# Minibinder substitutions against bacterial FliJ

The target is the bacterial flagellar protein FliJ.

Target sequence: MAKKFKFRLEKVLEYRKVVKDERKKLLLEKNRVVQSLEQEQERILQAVDNSELASESLSAAEVEMLGMYKARLRDELAMNLLQLKKAEEEQEEALLHYQEAARDEEALVRLKERKQGEHIELILKEEEKFLDELGTMKGNTQYGD

Starting binder: MSKTKKLVKKLKKRYKKAKKSGSKKDVRALFKVAAKMIKARRRTPRRFRRKISKYLILALLLVLFFVIFGLEEEA

A model of the two together, with the target as the first chain:
């Protein structure tokens, strides 16, 4: 007689999957913010490098304008790094929360897998016992002991 | 000698010098070291990247402070 497997903590597992998925979504949002700030940082750094290629033949007005532009780039880089630091801290927090939820879900997944294995083993043991009993019955009938 | 340790030591030294002197030369020198460190961090694969250091933040806050007060001029 084969019984259907039922995992007693199935609803808890479902809840843990929902929590994990929500934390993954938040992590992906934080990843996008960090990516955006990193792209801006690359633009600023390229502009800084380009600004260091100033020509020797610049007029006094051009030298003053270049100096103002360089100062603006430094301000932009400082603001970008402050924003990136905050975004990376938020990203790390979201990662830790996701990892916690993922571990919580994985623990129940592993428990469910172990219980399924125990269930299958019980079914196989009962089938072997039935077949052994059937063979004994046939043998006893044949010999008329 | 580690090149990363050398850069961090140089950044700290430049920060303290620029903070003490307030000169545009020292602020520019500090910014150059800070930018170099940011570029190096950008080139490092994400999983090996260090967190943004305290001295890097302080360095750029000092640079920002001097820009606000109009102490930054062309090179």
């Amino acid at each position: 007689m084969a019984k259907k497997f039922k995992f007693r903590l199935e609803k808890v597992l479902e809840y843990r999957k929902v929590v994990k998925d929500e934390r993954k979504k938040l992590l992906l949002e934080k990843n996008r913010v960090v990516q955006s700030l990193e792209q801006e940082q690359e633009r600023i750094l390229q502009a800084v490098d380009n600004s260091e290629l100033a020509s020797e033949s610049l007029s006094a007005a051009e030298v003053e304008m270049l100096g103002m532009y360089k100062a603006r780039l430094r301000d932009e880089l400082a603001m970008n790094l402050l924003q990136l630091k905050k975004a990376e801290e938020e990203q790390e927090e979201a990662l830790l929360h996701y990892q916690e939820a993922a571990r919580d879900e994985e623990a129940l997944v592993r428990l469910k897998e172990r219980k399924q294995g125990e269930h299958i083993e019980l079914i196989l043991k009962e089938e072997e016992k039935f077949l052994d009993e059937l063979g004994t019955m046939k043998g006893n009938t044949q010999y008329g002991d | 000698m580690s090149k990363t340790k050398k850069l961090v030591k140089k950044l700290k030294k430049r920060y303290k010098k620029a903070k003490k002197s307030g000169s545009k030369k020292d602020v520019r020198a500090l910014f150059k070291v800070a930018a170099k460190m940011i570029k190096a961090r950008r080139r490092t694969p994400r999983r090996f990247r260090r967190k943004i250091s305290k001295y890097l933040i302080l360095a750029l806050l000092l640079v920002l402070f001097f820009v606000i007060f109009g102490l930054e001029e062309e090179a």

All structures and binding outcomes here are computational predictions, not measurements.

## The binder's second helix

The first mutant is R28Y, made on the starting design, which is our initial template (the best design so far). Binder R28 only grazes the target's R74. Our model suggests that R28Y severely hinders recognition of the target. No reliable bound structure emerges, perhaps because a rigid ring fits poorly where a flexible arginine could bend away.

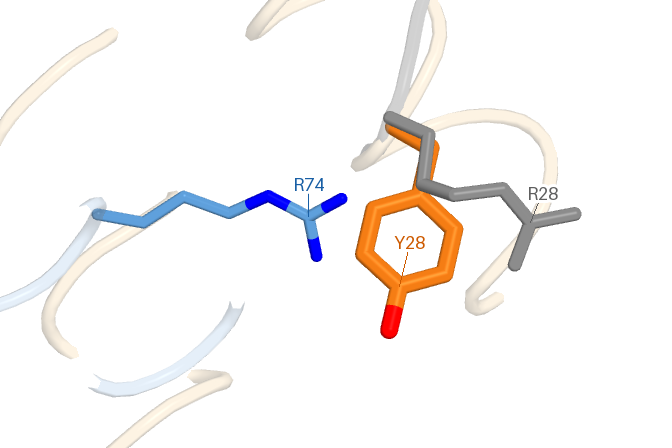
R28Y overlaid on the template's pose near target R74, with the old side chain gray, the new one orange and target residues blue. Here and below, any dashes link polar atoms that lie close in one sampled model; the description keeps to bonds found in a majority of the models.

K39E changes a lysine that lies against target L45 and forms a salt bridge with target D49. The predicted effect on binding, judged against the template, is a large reduction. The binder has no convincing placement, and the likely culprit is a negative charge facing D49.

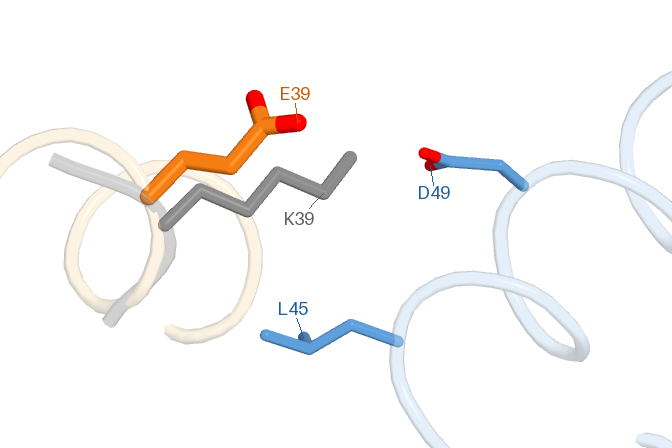
K39E overlaid on the template's pose, with target L45 and D49.

A40V and R42K come together. Binder A40 has no stable target contact, while R42 packs and pairs its charge with target E42. Should the binder carry both, its predicted affinity will fall sharply. The complex cannot be modelled with confidence. Lysine keeps the charge but lacks arginine's broad hydrogen-bonding group, and valine suits helices less than alanine, so either could be responsible.

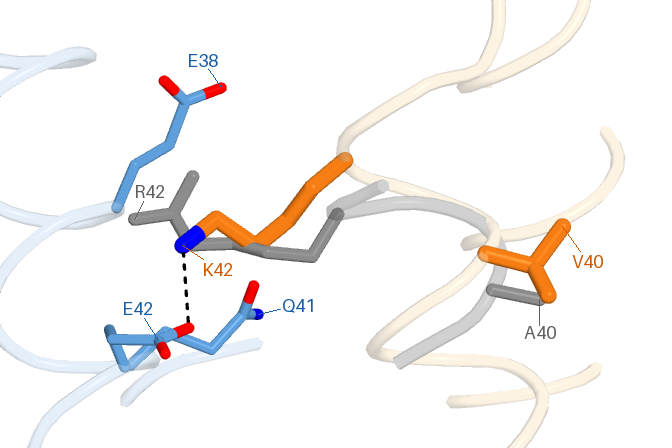
R42K and A40V, with target E38, Q41 and E42.

## The central hydrophobic patch and the tail

The next mutant combines L60H and E72H. L60, on the binder's third helix, rests on target L77, A78 and L81, and E72, in the tail, forms a salt bridge with target R74. After these substitutions, the binder is expected to show a large loss in affinity. Its position becomes uncertain. A polar ring in a greasy patch and a missing charge pair are both plausible causes.

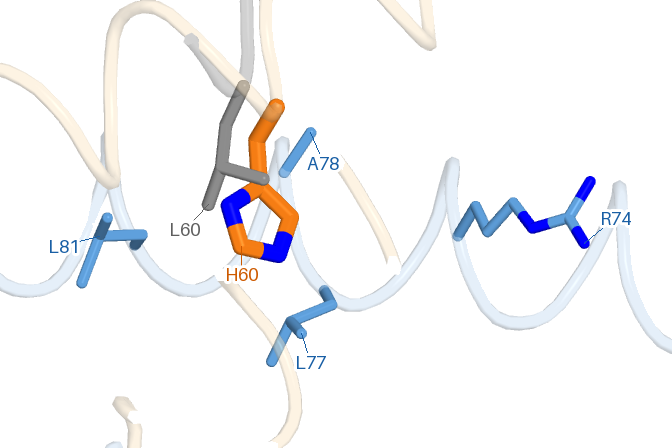
L60H overlaid on the template's pose, with target R74, L77, A78 and L81.

Binder L56 also leans on target L81. If the binder takes on L56Y, its engagement with the target will likely be badly impaired. No dependable pose is found, which suggests that tyrosine is too large or too polar for this spot.

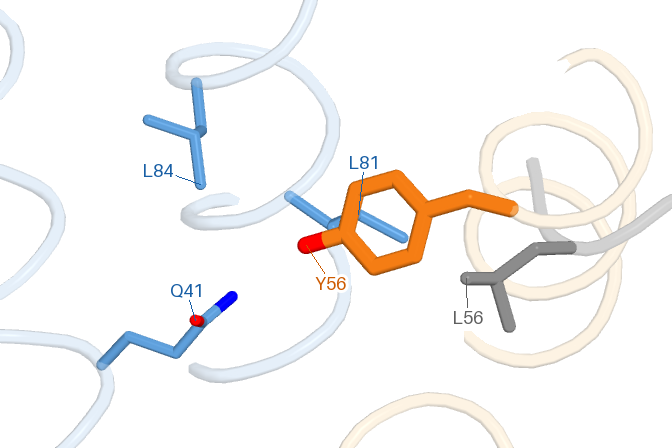
L56Y overlaid on the template's pose, with target Q41, L81 and L84.

F31W is paired with R41Y. Binder F31 nestles against target V48, R74 and L77, and R41 makes a salt bridge with target E88. Once both are introduced, the design becomes a much weaker binder in the model, with no clear docking position. Tryptophan may crowd the patch and tyrosine gives up the charge, but we cannot separate these effects.

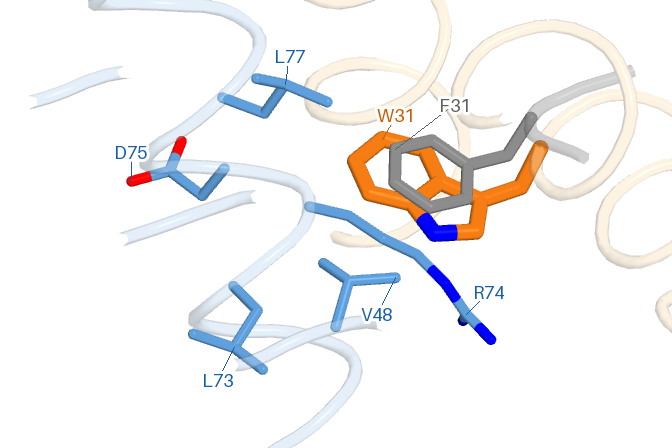
F31W overlaid on the template's pose, with target V48, L73, R74, D75 and L77.

E73M changes a tail residue that has no lasting contact with the target. Our model suggests that it strongly hinders recognition. The bound arrangement becomes unreliable, and the contacts do not explain why.

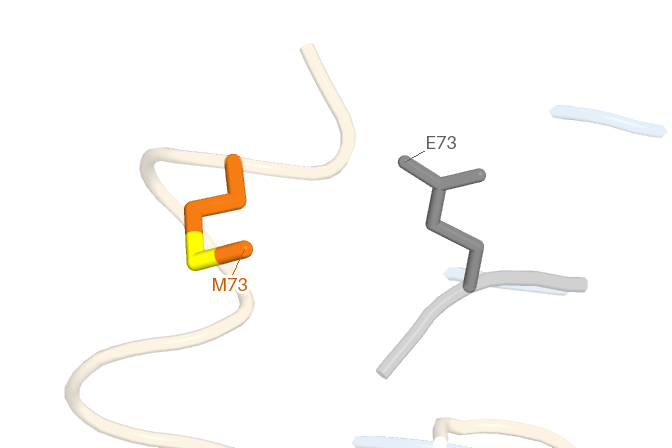
E73M overlaid on the template's pose, with no target residue near enough to draw.

## Around the target's D75, D49 and R74

L64K replaces a third-helix leucine that sits against target D75. The predicted effect on binding is a reduction. The lysine still touches D75 but forms no salt bridge with it.

Farther away, binder R46 and R49 leave target E38 for Q91 and E88, respectively. Binder R41 gains contact with target L81, and binder K51 loses its salt bridge to target E92. Lysine may sacrifice nonpolar packing without earning a charge pair, though the distant changes cloud that reading.

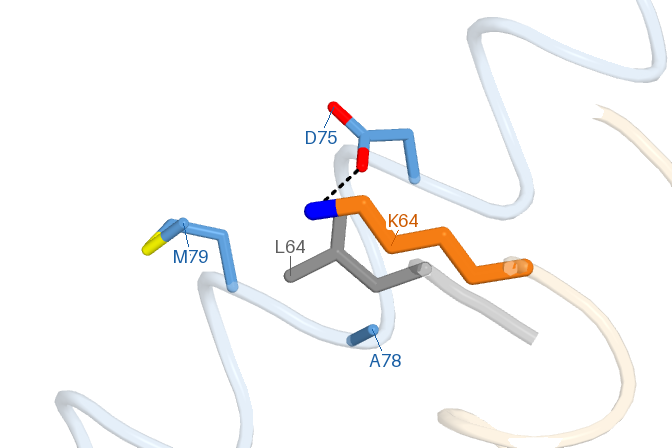
L64K, with target D75, A78 and M79.

K39H revisits the lysine that touches target L45 and pairs with D49. Should the binder carry it, its predicted affinity will drop steeply. No trustworthy pose remains. Histidine is shorter and mostly neutral, so together with K39E this suggests that the position needs a long, positive side chain.

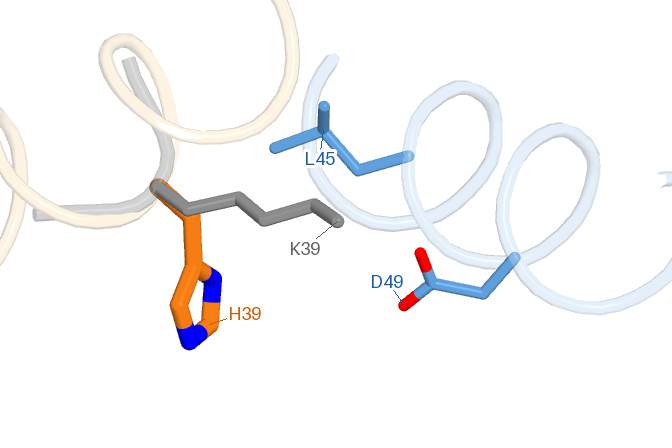
K39H, with target L45 and D49.

R28N returns to the arginine that brushes target R74. After R28N, the binder shows a predicted gain in affinity over the template. The asparagine hydrogen-bonds to R74, and binder R42 picks up packing against target E38. A compact, neutral hydrogen-bond acceptor probably relieves repulsion between the arginines without tyrosine's bulk. This mutant becomes the template.

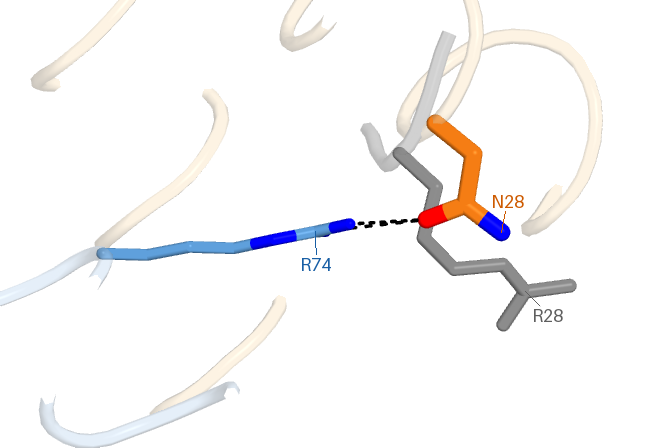
R28N, with target R74.

## From the target's E38 to K85

I38W enlarges a binder residue that fits against target Q41, L45 and L77. If the binder takes it on, engagement will likely be greatly impaired. The model cannot settle on a complex, probably because tryptophan overfills a space that suits isoleucine.

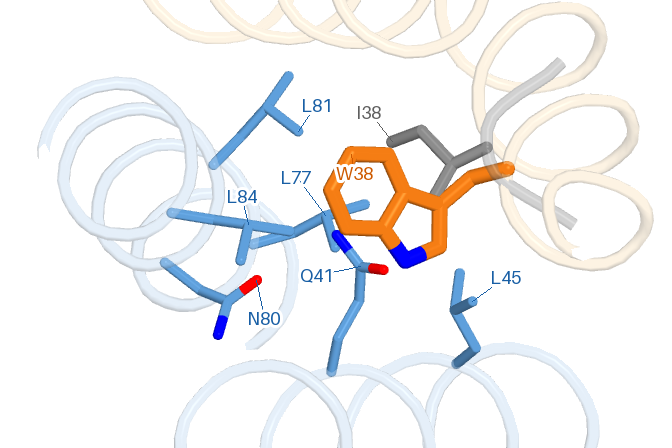
I38W overlaid on the template's pose, with target Q41, L45, L77, N80, L81 and L84.

Binder R46 forms a salt bridge with target E38. Once R46Y is introduced, the design is predicted to be a far weaker binder. The tyrosine hydrogen-bonds to target Q91 instead, and binder R42 gains packing on target E42. Losing a positive charge near several target glutamates may cost more than these contacts return.

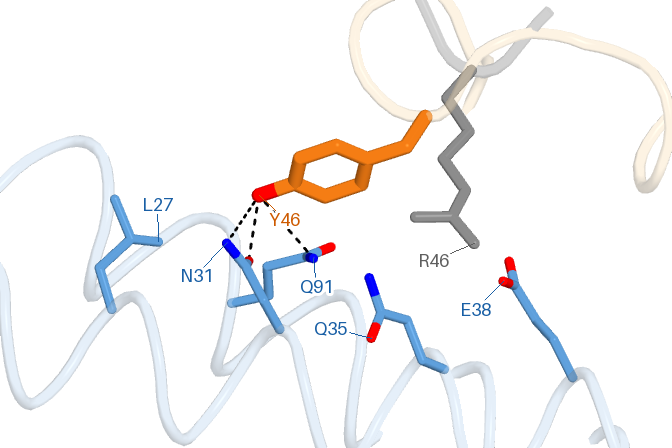
R46Y, with target L27, N31, Q35, E38 and Q91.

F31E and I57Q both alter nonpolar contacts: binder F31 with target V48, R74 and L77, and binder I57 with target L81, L82 and K85. Our model suggests that the pair severely hinders recognition. There is no credible pose. Both put polar groups against hydrophobic surface, and either might be enough to explain the loss.

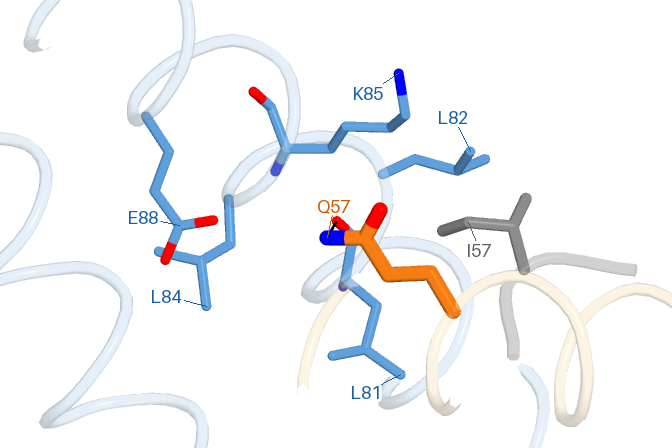
I57Q, with target L81, L82, L84, K85 and E88.

S53T adds a methyl group to a third-helix serine with no consistent target contact. The predicted effect on binding is an improvement. The threonine packs against target K85, plausibly along the nonpolar stem of that lysine.

Binder R46 trades target E38 for a hydrogen bond to Q91, R49 pairs with target E88, and R41 reaches target L81. Meanwhile, binder R42 loses packing on target Q41, and I52 on target L81. Similar arginine shifts accompany L64K, so the threonine's own contact is the likelier explanation. The template now carries R28N and S53T.

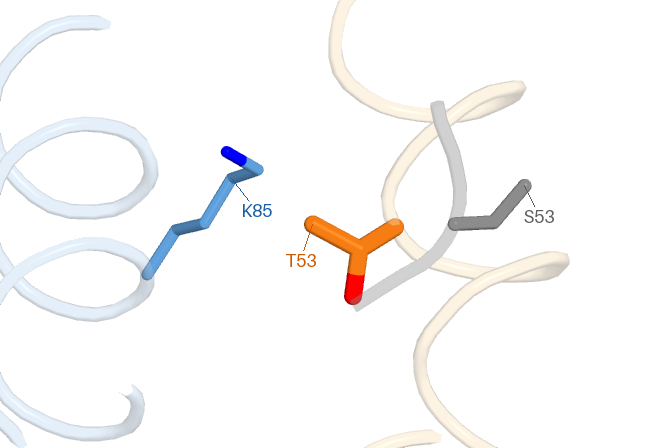
S53T, with target K85.

## The third helix and its neighbors

I57L swaps isomers at the residue touching target L81, L82 and K85. Should the binder carry it, its predicted affinity will hold about steady. Leucine keeps L81 and L82 but lets go of K85. Binder L64 and V67 gain packing on target R74 and A71, respectively, while binder L60 loses target L81. These changes seem to balance out, and the template keeps I57.

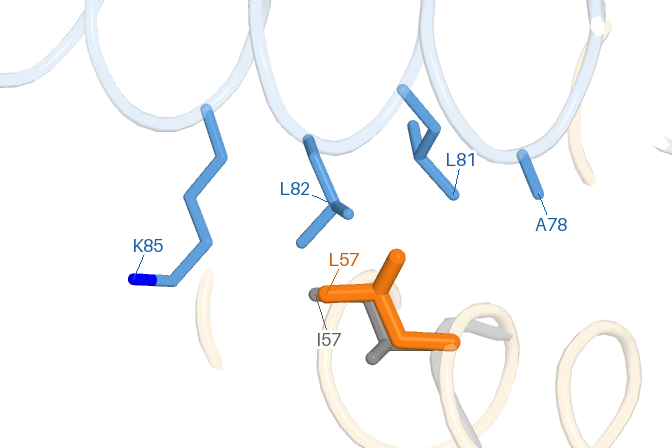
I57L, with target A78, L81, L82 and K85.

L64V arrives with V67D. In the template, L64 contacts target D75 and A78, and V67 only skims target A71. After both substitutions, the binder is expected to show a gain in affinity. V64 retains D75, while D67 packs on A71 and forms a salt bridge with target R74. Binder T53, L60 and V63 also gain packing on target L81, L77 and R74, respectively.

The new charge pair is an attractive explanation, and the smaller valine may let the helix sit closer, but neither substitution is tested alone. Both join the template.

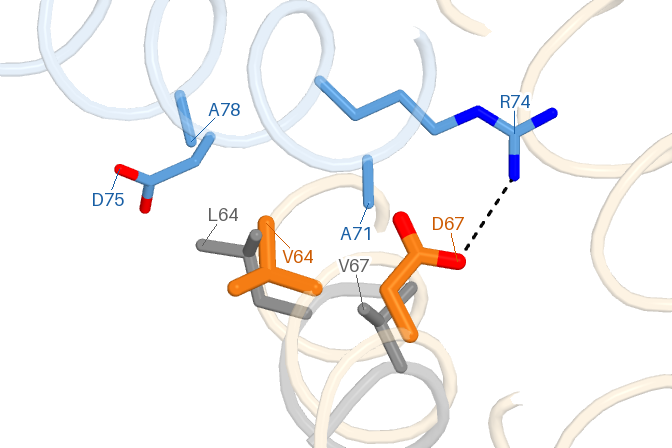
L64V and V67D, with target A71, R74, D75 and A78.

A35R and R42F change lightly engaged second-helix residues: A35 just reaches target L45, and R42 now only grazes target E38 and Q41. If the binder takes on both, engagement will likely be heavily impaired.

R35 does pack on target V48 and pair with D49, F42 lies against target E38 and E42, and binder I38 gains contact with target L45. However, binder R41 loses target L81, and R49 loses its salt bridge to target E88. The larger side chains may displace the binder, or the charge at position 42 may be missed.

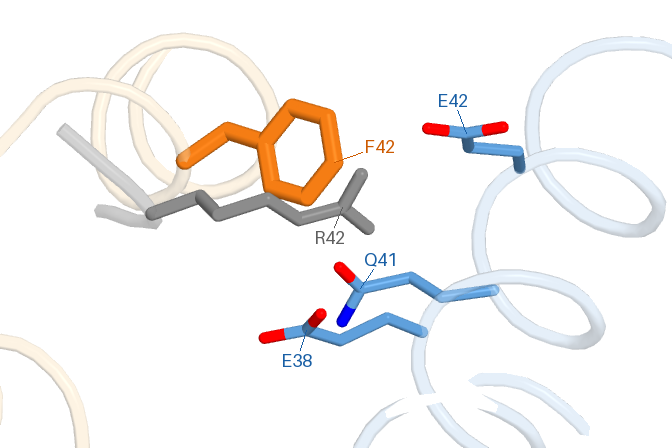
R42F, with target E38, Q41 and E42.

I57L is tried again on the updated template, where I57 still meets target L81, L82 and K85. Once it is introduced, the design is predicted to be neither a tighter nor a weaker binder. This time leucine keeps those partners, although binder V64 loses target D75. Either isomer appears to serve, and I57 stays.

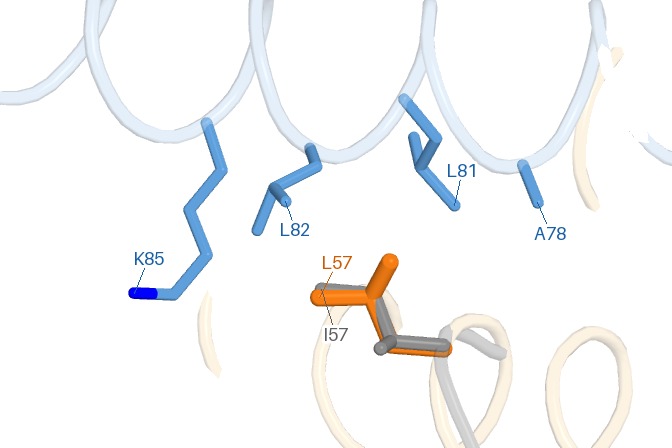
I57L on the updated template, with target A78, L81, L82 and K85.

## What FliJ wants from a binder

The best design carries R28N, S53T, L64V and V67D. It is predicted to bind far better than the starting design, with a confidently modelled interface.

Final binder: MSKTKKLVKKLKKRYKKAKKSGSKKDVNALFKVAAKMIKARRRTPRRFRRKITKYLILALLLVVFFDIFGLEEEA

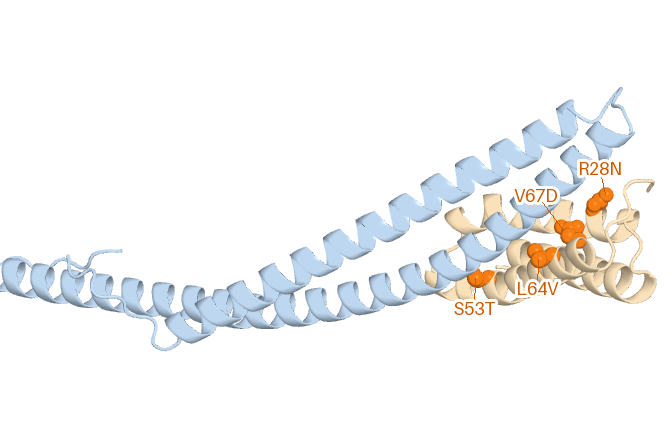
The final complex, with the target pale blue, the binder pale orange and the side chains that differ from the start as orange spheres.

The predictions favor a closely fitted nonpolar center. Binder F31, I38, L56, I57 and L60 cover the target's surface around V48, L77, A78, L81 and L82. Position 57 accepts isoleucine or leucine, and threonine at 53 extends the packing to target K85 and L81.

Around that center, they favor matched polar partners. Near target R74, that means asparagine at binder position 28 and aspartate at 67, the latter tested only alongside valine at 64. The acidic sites appear to want long, positive side chains: binder K39 for target D49, and R41 and R49 for target E88. Arginine is also worth keeping at 46, where it reaches target Q91.

The model disfavors larger aromatics at binder positions 38 and 56, tyrosine at 28 or 46, lysine at 64 and loss of the positive charge at 39. Polar replacements in the center and changes to R42 also look risky, though they are tested only in pairs. Even a residue with no steady target contact, such as binder E73, is not necessarily safe to change.